# Substitutions at the interface of a nanobody with an aldehyde-activating protein

The target is an aldehyde-activating protein from Alphaproteobacteria.

Target sequence: MLISGQCLCGAVHYRGETEPQFQVKCYCTDCRKSSAAGHAAMMGFAREAIAVSGEVKEFHSRADSGTEVARAFCPICGSGIYSKNAAMPHLIFLRASTLDNPDLFAPQIVVWAARAPSWDPVAKGIQAFSEGPPRG

Starting nanobody (VHH), numbered sequentially along the chain: EVQLVESGGGLVQAGGSLRLFCAASGFTLSNILIAWLRQAPGKRREWVALIISDEFAYYADSVKDRFTISRDNAKNTVSLQMNSLKPEDTAIYFCARWLSSKLDLWGQGTQVTVSS

Computed backbone of the complex, before any changes:
Amino acid sequence: MLISGQCLCGAVHYRGETEPQFQVKCYCTDCRKSSAAGHAAMMGFAREAIAVSGEVKEFHSRADSGTEVARAFCPICGSGIYSKNAAMPHLIFLRASTLDNPDLFAPQIVVWAARAPSWDPVAKGIQAFSEGPPRG
Amino acid sequence: EVQLVESGGGLVQAGGSLRLFCAASGFTLSNILIAWLRQAPGKRREWVALIISDEFAYYADSVKDRFTISRDNAKNTVSLQMNSLKPEDTAIYFCARWLSSKLDLWGQGTQVTVSS
């Protein structure tokens, strides 16, 4: 599968030729706030398979699970590009909203579904987990 | 060839515990997404748990806080610790490898029966 995408202004773009390992909608509070939407739509790939070009800025925070998460965005236009989760060090999660072909995103599960706001409901017929990983 | 083999099933009274094992041969489980699914008679197969890394897993609501999925890289196994078992947990339990966004390799399953 050929994957490509870019931020709103085009200064940051990515490319890879690989299959996604994990495709998820996350309704956790951090994903809601960092996506400026009801959830984050994310495609997980092996980090080495995705080439990111252009300058990103990373915001680092600690998830509810206690794990460090880095969220990269374009410093010019603010578009969220990817996230990296320290509990999944082999993966990079691209924001599906930045895909050149957004129909390549085929979410298989929903996580933190219990946090879904009333105006962004979880779709019927998709496997949903109410919460995330237990705290370690 | 590549295989997943489940074990550890059996008959247990409600409130009891079982530990299921999923052993991989022909490939290494490190960084491989492994799921446990179950199928009760007359029902469709449902997700139970998904392990993404040694420290990162998701659980179905019906088993959350009662079941724990974990990986033993030295033994090349994934296990499912099942506590506080209920009759509704009665099913055939399957482990499956999630590769390229699909479940591409399945075990034959192990029966769990919880009596009231």

Nothing here has been measured, and all structures and effects on binding are computed predictions.

## The CDR2 strand and CDR3

The first variant is Y58R + S100T. In the starting design, which is the initial baseline, binder Y58 in CDR2 rests against target V111, F129, G132 and P133, while binder S100 in CDR3 only grazes target E19 and P20. With these substitutions, the binder is predicted to bind far less tightly. It cannot be placed reliably on the target, so no new contacts can be assigned. A charged arginine plausibly suits the largely nonpolar patch poorly, although the two substitutions are not tested separately.

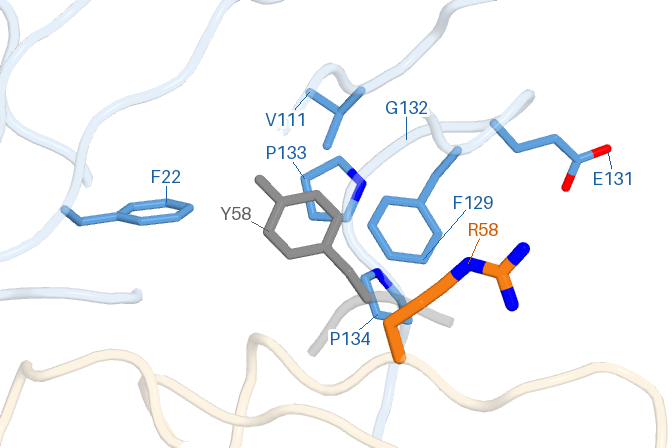
Y58R near target V111, F129, G132 and P133, with the old side chain in gray, the new one in orange and target residues in blue. Each close-up shows one of several predicted models, with close polar atoms joined by dashes; the text follows the consensus of the predictions, so the two can differ.

Y59Q + S101A alters binder Y59, which lies against target P134, and S101, which hydrogen-bonds to target Q23 and, through its backbone, to Q108. The model predicts impaired binding. Q59 keeps the proline contact, but A101 loses its hydrogen bonds, and several CDR2 contacts shift. Removal of the serine hydroxyl is a likely contributor.

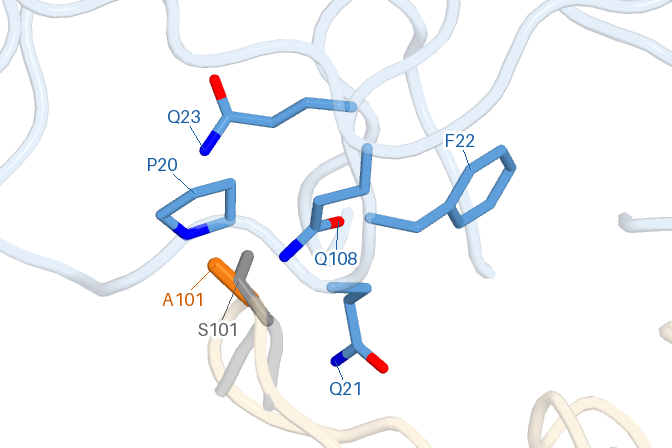
S101A beside target P20, Q21, Q23 and Q108.

A57V enlarges a binder residue that only brushes target P133 and P134. The prediction is essentially no change in binding, and the starting design remains the baseline. V57 settles against target P134, while binder S53 loses its hydrogen bond to the backbone of target A87. The gain and loss may offset each other.

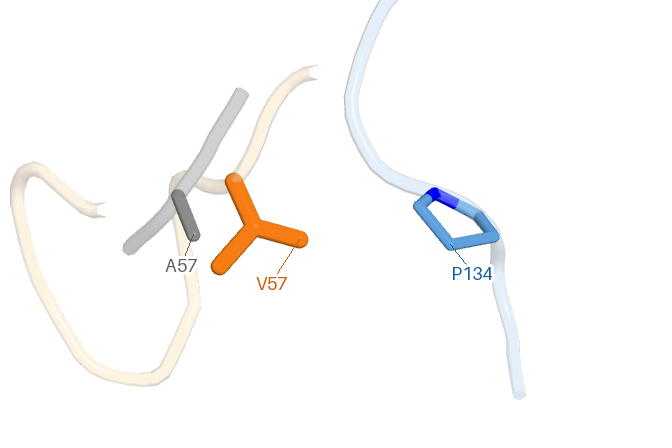
A57V beside target P134.

## The surface around target F22 and M88

L33R + F56W replaces binder L33 in CDR1, which contacts target F22, and F56 in CDR2, which contacts target M88 and P133. The pair is predicted to be unfavorable for binding. R33 retains F22 and hydrogen-bonds to the target Q21 backbone, and W56 extends to target N85 and A87, but binder S53 again loses its hydrogen bond. The contacts do not readily explain the decline; placing a charge beside target F22 is one possible cost.

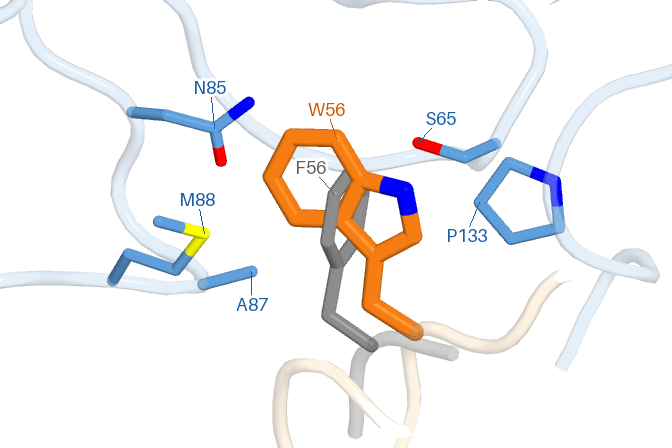
F56W among target N85, A87, M88 and P133.

F56V + W98L shrinks two aromatic binder residues: F56, against target M88 and P133, and W98, against target Q108 and I109. In predicted binding, this variant is superior to the baseline, and both substitutions are carried forward. V56 preserves the phenylalanine's contacts, whereas L98 only skims target Q21, F22 and Q108. Binder E55 now meets target A87, and binder S101 gains a backbone-to-backbone hydrogen bond with target Q21. Less bulk may let CDR3 lie closer to the target backbone, but neither substitution can be credited alone.

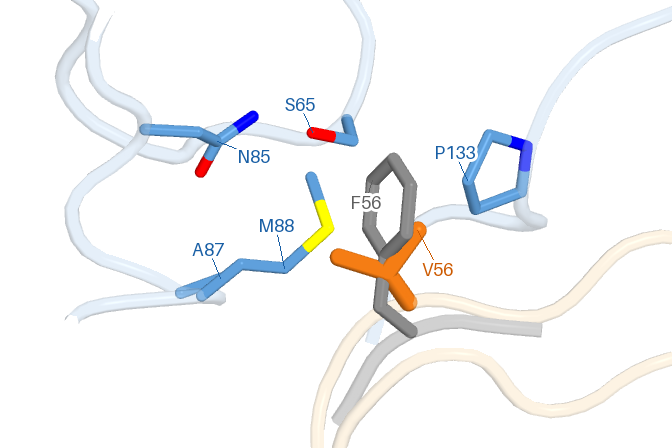
F56V among target N85, A87, M88 and P133.

## CDR3 and the patch around target V111 and P133

L99M changes a binder residue in marginal contact with target Q21. If it were made, binding would be expected to stay about the same, so the baseline keeps L99. M99 finds no lasting partner, which suggests that this side chain contributes little here. Binder S101 loses hydrogen bonds to the backbone of target P20 and Q21, without an evident penalty.

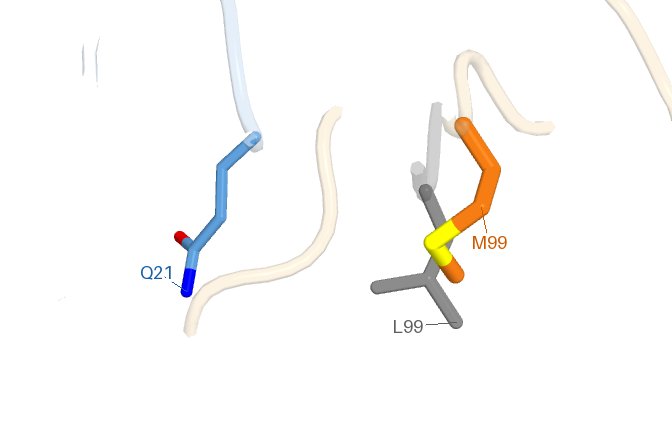
L99M beside target Q21.

Y58F + S101G removes two hydroxyl groups. Binder Y58 sits on target V111, F129, G132 and P133, and S101 hydrogen-bonds with target P20, Q21, Q23 and Q108. With this pair, the modelled binder holds the target less tightly. F58 keeps the tyrosine's contacts and adds target I109, but G101 retains only a faint contact with Q108. Binder E55 and K64 also lose packing contacts. As in the variant containing S101A, loss of the serine's hydrogen bonds is a plausible cause, perhaps compounded by the flexibility of glycine.

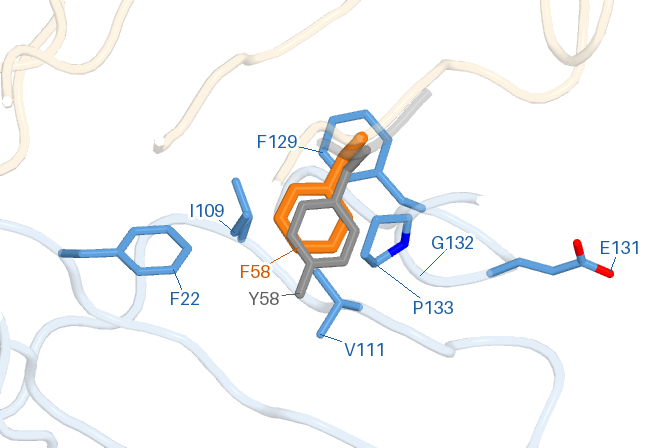
Y58F among target I109, V111, F129, G132 and P133.

L33F + Y58H changes binder L33, which lies on target F22, together with the same tyrosine. The computed result is severely impaired binding. F33 extends to target M88 and L91, while binder V56 loses M88. H58 hydrogen-bonds to the target E131 backbone but gives up P133. The larger F33 may crowd its neighbors, and the smaller, more polar histidine may cover the nonpolar patch less well.

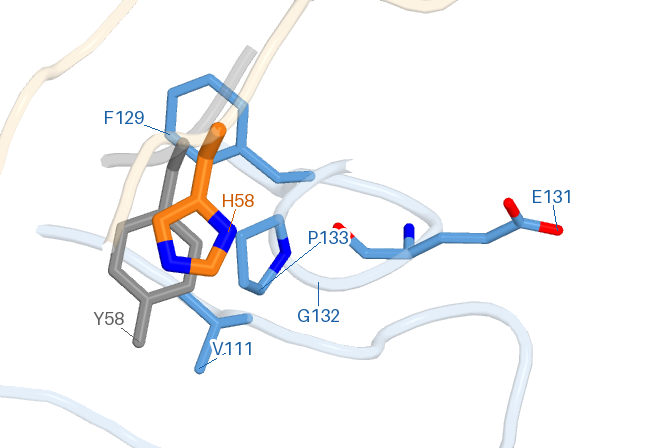
Y58H among target V111, F129, E131 and P133.

A57T revisits the binder alanine, which lightly touches target G132, P133 and P134. The prediction is a better binder, and T57 joins the baseline. Its own contacts remain just as light, although binder L98 now rests on target F22. The local contacts do not explain the gain. Since the similarly shaped valine is neutral in the starting design, the effect may depend on the threonine hydroxyl or on the changed background.

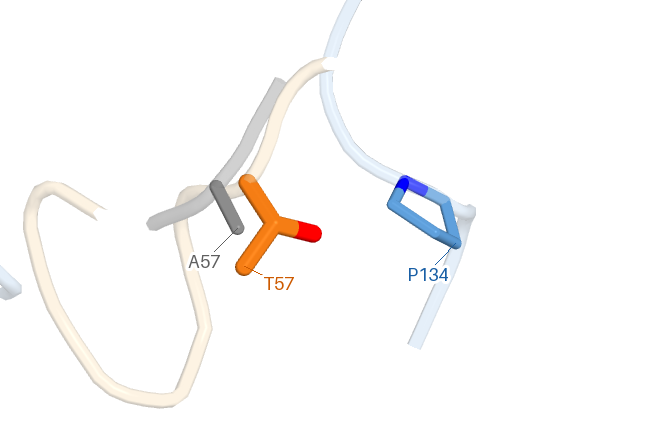
A57T beside target P134.

## CDR1, CDR2 and the target loop from A87 to H90

V56W enlarges binder V56, whose main partner in this baseline is target P133. The substitution is computed to be unfavorable for binding. W56 keeps P133 and adds target N85 and M88, while binder S100 loses contact with target E19. Accommodating the indole may shift the binder at the expense of CDR3.

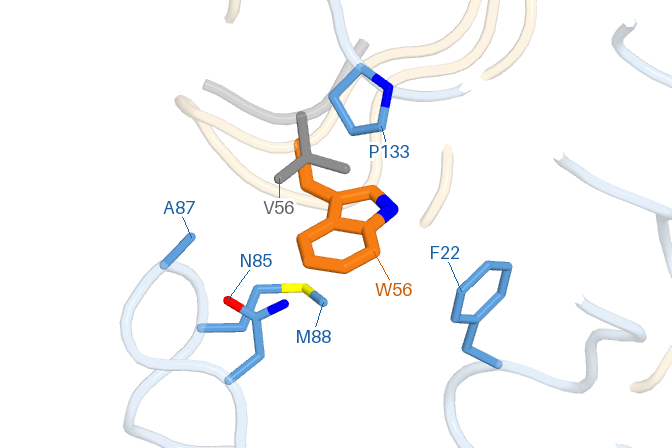
V56W among target N85, A87, M88 and P133.

N31D + V56W combines that replacement of V56 with a change at binder N31 in CDR1, which contacts target H90. In terms of predicted binding, the pair is far superior to the baseline, and both substitutions are kept. D31 hydrogen-bonds to the side chain and backbone of target H90, nestles against M88, H90 and L91, and bonds through its own backbone to target Q21. W56 now lies on target M88 and I109. Binder Y58 gains contacts with target E131 and W112, including a hydrogen bond to the latter.

Comparison with V56W alone attributes the gain to N31D, at least when W56 is present. A carboxylate is a strong hydrogen-bond acceptor, and it probably anchors CDR1 on the H90 loop in a way that also reseats CDR2.

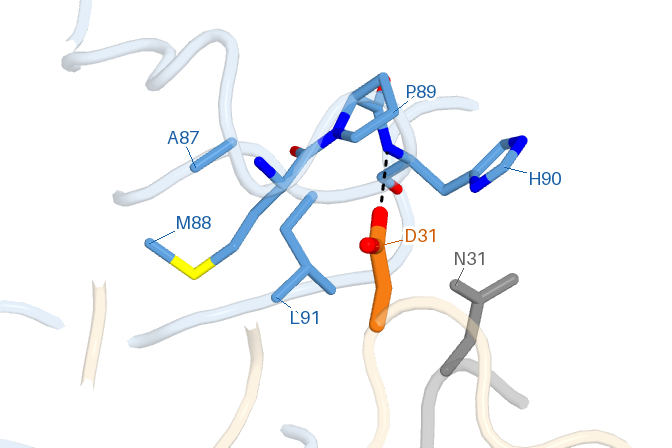
N31D beside target M88, P89, H90 and L91.

## The binder loops around target Q21, F22 and H90

W56I + L99N replaces binder W56, on target M88 and I109, and L99, which now rests against target Q21. If these changes were made, binding would be expected to suffer greatly. I56 contacts target A87, M88 and P133 but not I109, and N99 has no stable partner. Binder D31 loses its M88 contact and its hydrogen bonds to target Q21 and the H90 backbone. One or both of the original residues may therefore help hold CDR1 in place.

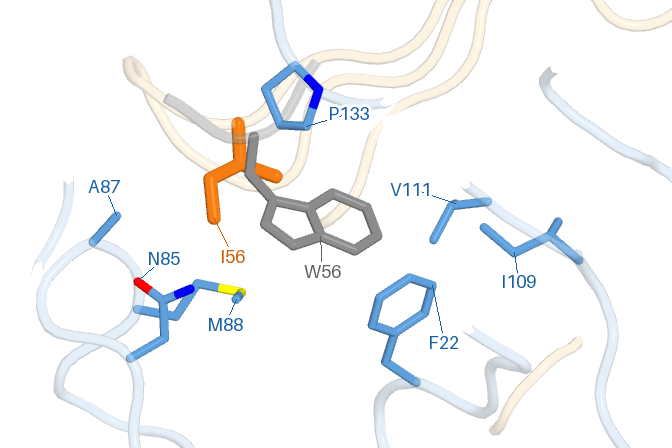
W56I among target A87, M88, I109 and P133.

L33V + L98V shortens two binder leucines that both contact target F22, with L98 also meeting Q108. With the two valines, the binder is predicted to bind much less tightly. V33 still reaches F22, but V98 only brushes target Q21 and Q108. Binder W56 and Y59 gain contacts, yet D31 suffers the same losses as in the preceding variant. The reach of leucine around F22, at either or both positions, seems to support the seating of CDR1.

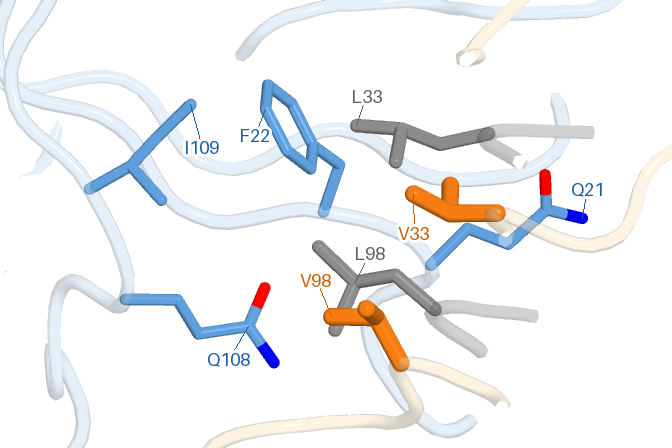
L33V + L98V near target Q21, F22, Q108 and I109.

D31N + S53T restores asparagine at binder position 31, where aspartate engages target Q21, M88, H90 and L91, and alters S53, which now only grazes target A87. The model predicts greatly impaired binding. N31 makes only glancing contact with Q21 and H90, as T53 does with A87 and M88. Binder W56 loses target I109, and Y58 loses target W112. Although S53T may contribute, this near reversal of the earlier gains suggests that a neutral amide cannot stand in for the carboxylate.

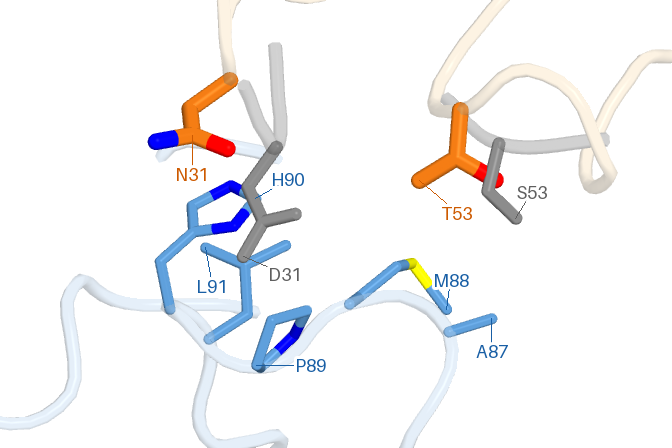
D31N + S53T beside target A87, M88, H90 and L91.

D31A + L98V removes the binder carboxylate that bonds to target H90 and shortens the leucine lying on target F22 and Q108. The prediction is a far worse binder. A31 touches H90 without hydrogen bonding, and V98 loses F22. Binder W56 trades target I109 for N85 and F93, and Y58 again loses target W112. This fits an anchoring role for D31, though L98V may share the blame.

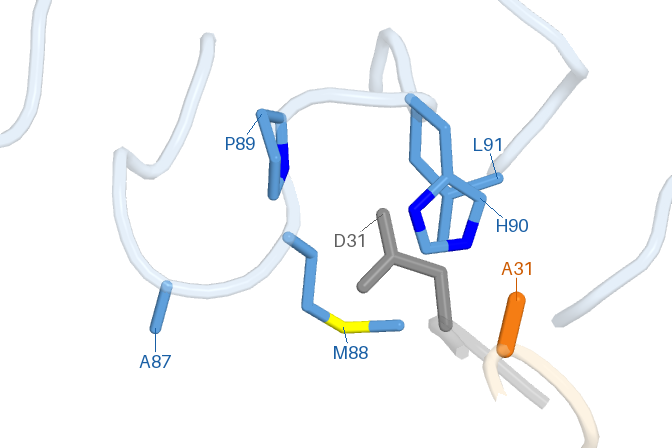
D31A beside target M88, P89, H90 and L91.

## The interface as a whole

The best design carries N31D + F56W + A57T + W98L relative to the starting nanobody and is predicted to bind far better, with a confidently modelled interface.

Final sequence: EVQLVESGGGLVQAGGSLRLFCAASGFTLSDILIAWLRQAPGKRREWVALIISDEWTYYADSVKDRFTISRDNAKNTVSLQMNSLKPEDTAIYFCARLLSSKLDLWGQGTQVTVSS

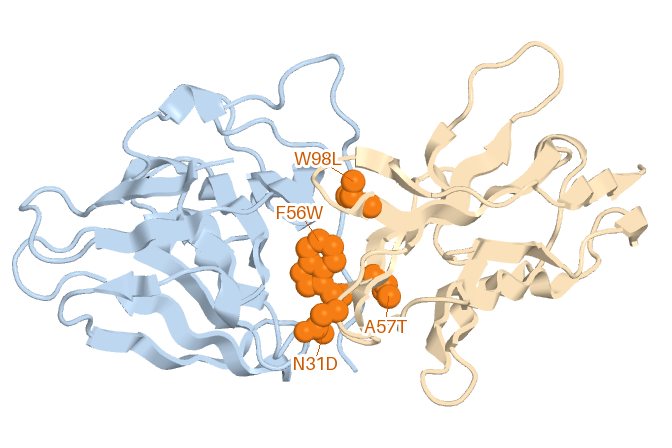
The final complex, with the target in pale blue, the binder in pale orange and side chains that differ from the start as orange spheres.

The predictions favor a binder with polar anchors around a hydrophobic center. The best-supported anchor is aspartate at binder position 31, hydrogen-bonded to target H90. Serine at binder position 101 appears to provide another, engaging target P20, Q21, Q23 and Q108. In the framework, binder D61 hydrogen-bonds to target S130 and K64 forms a salt bridge with target E131, though neither position is varied.

In the center, the predictions favor leucines at binder positions 33 and 98 against target F22, and tyrosine at 58 across target V111, W112, F129 and P133. The unvaried binder residues W47, L50 and I52 extend this nonpolar surface. Tryptophan at binder position 56 fits against target M88 and I109, but appears in an improved variant only alongside D31. Threonine is favored at 57 despite little direct contact.

The changes to avoid, mostly inferred from paired substitutions, are removing the binder's carboxylate at 31 or hydroxyl at 101, placing arginine or histidine at 58, resizing or charging L33, and shortening L98 to valine. Added bulk and extra contacts do not by themselves improve predicted binding, and seem useful only when the polar anchors stay seated.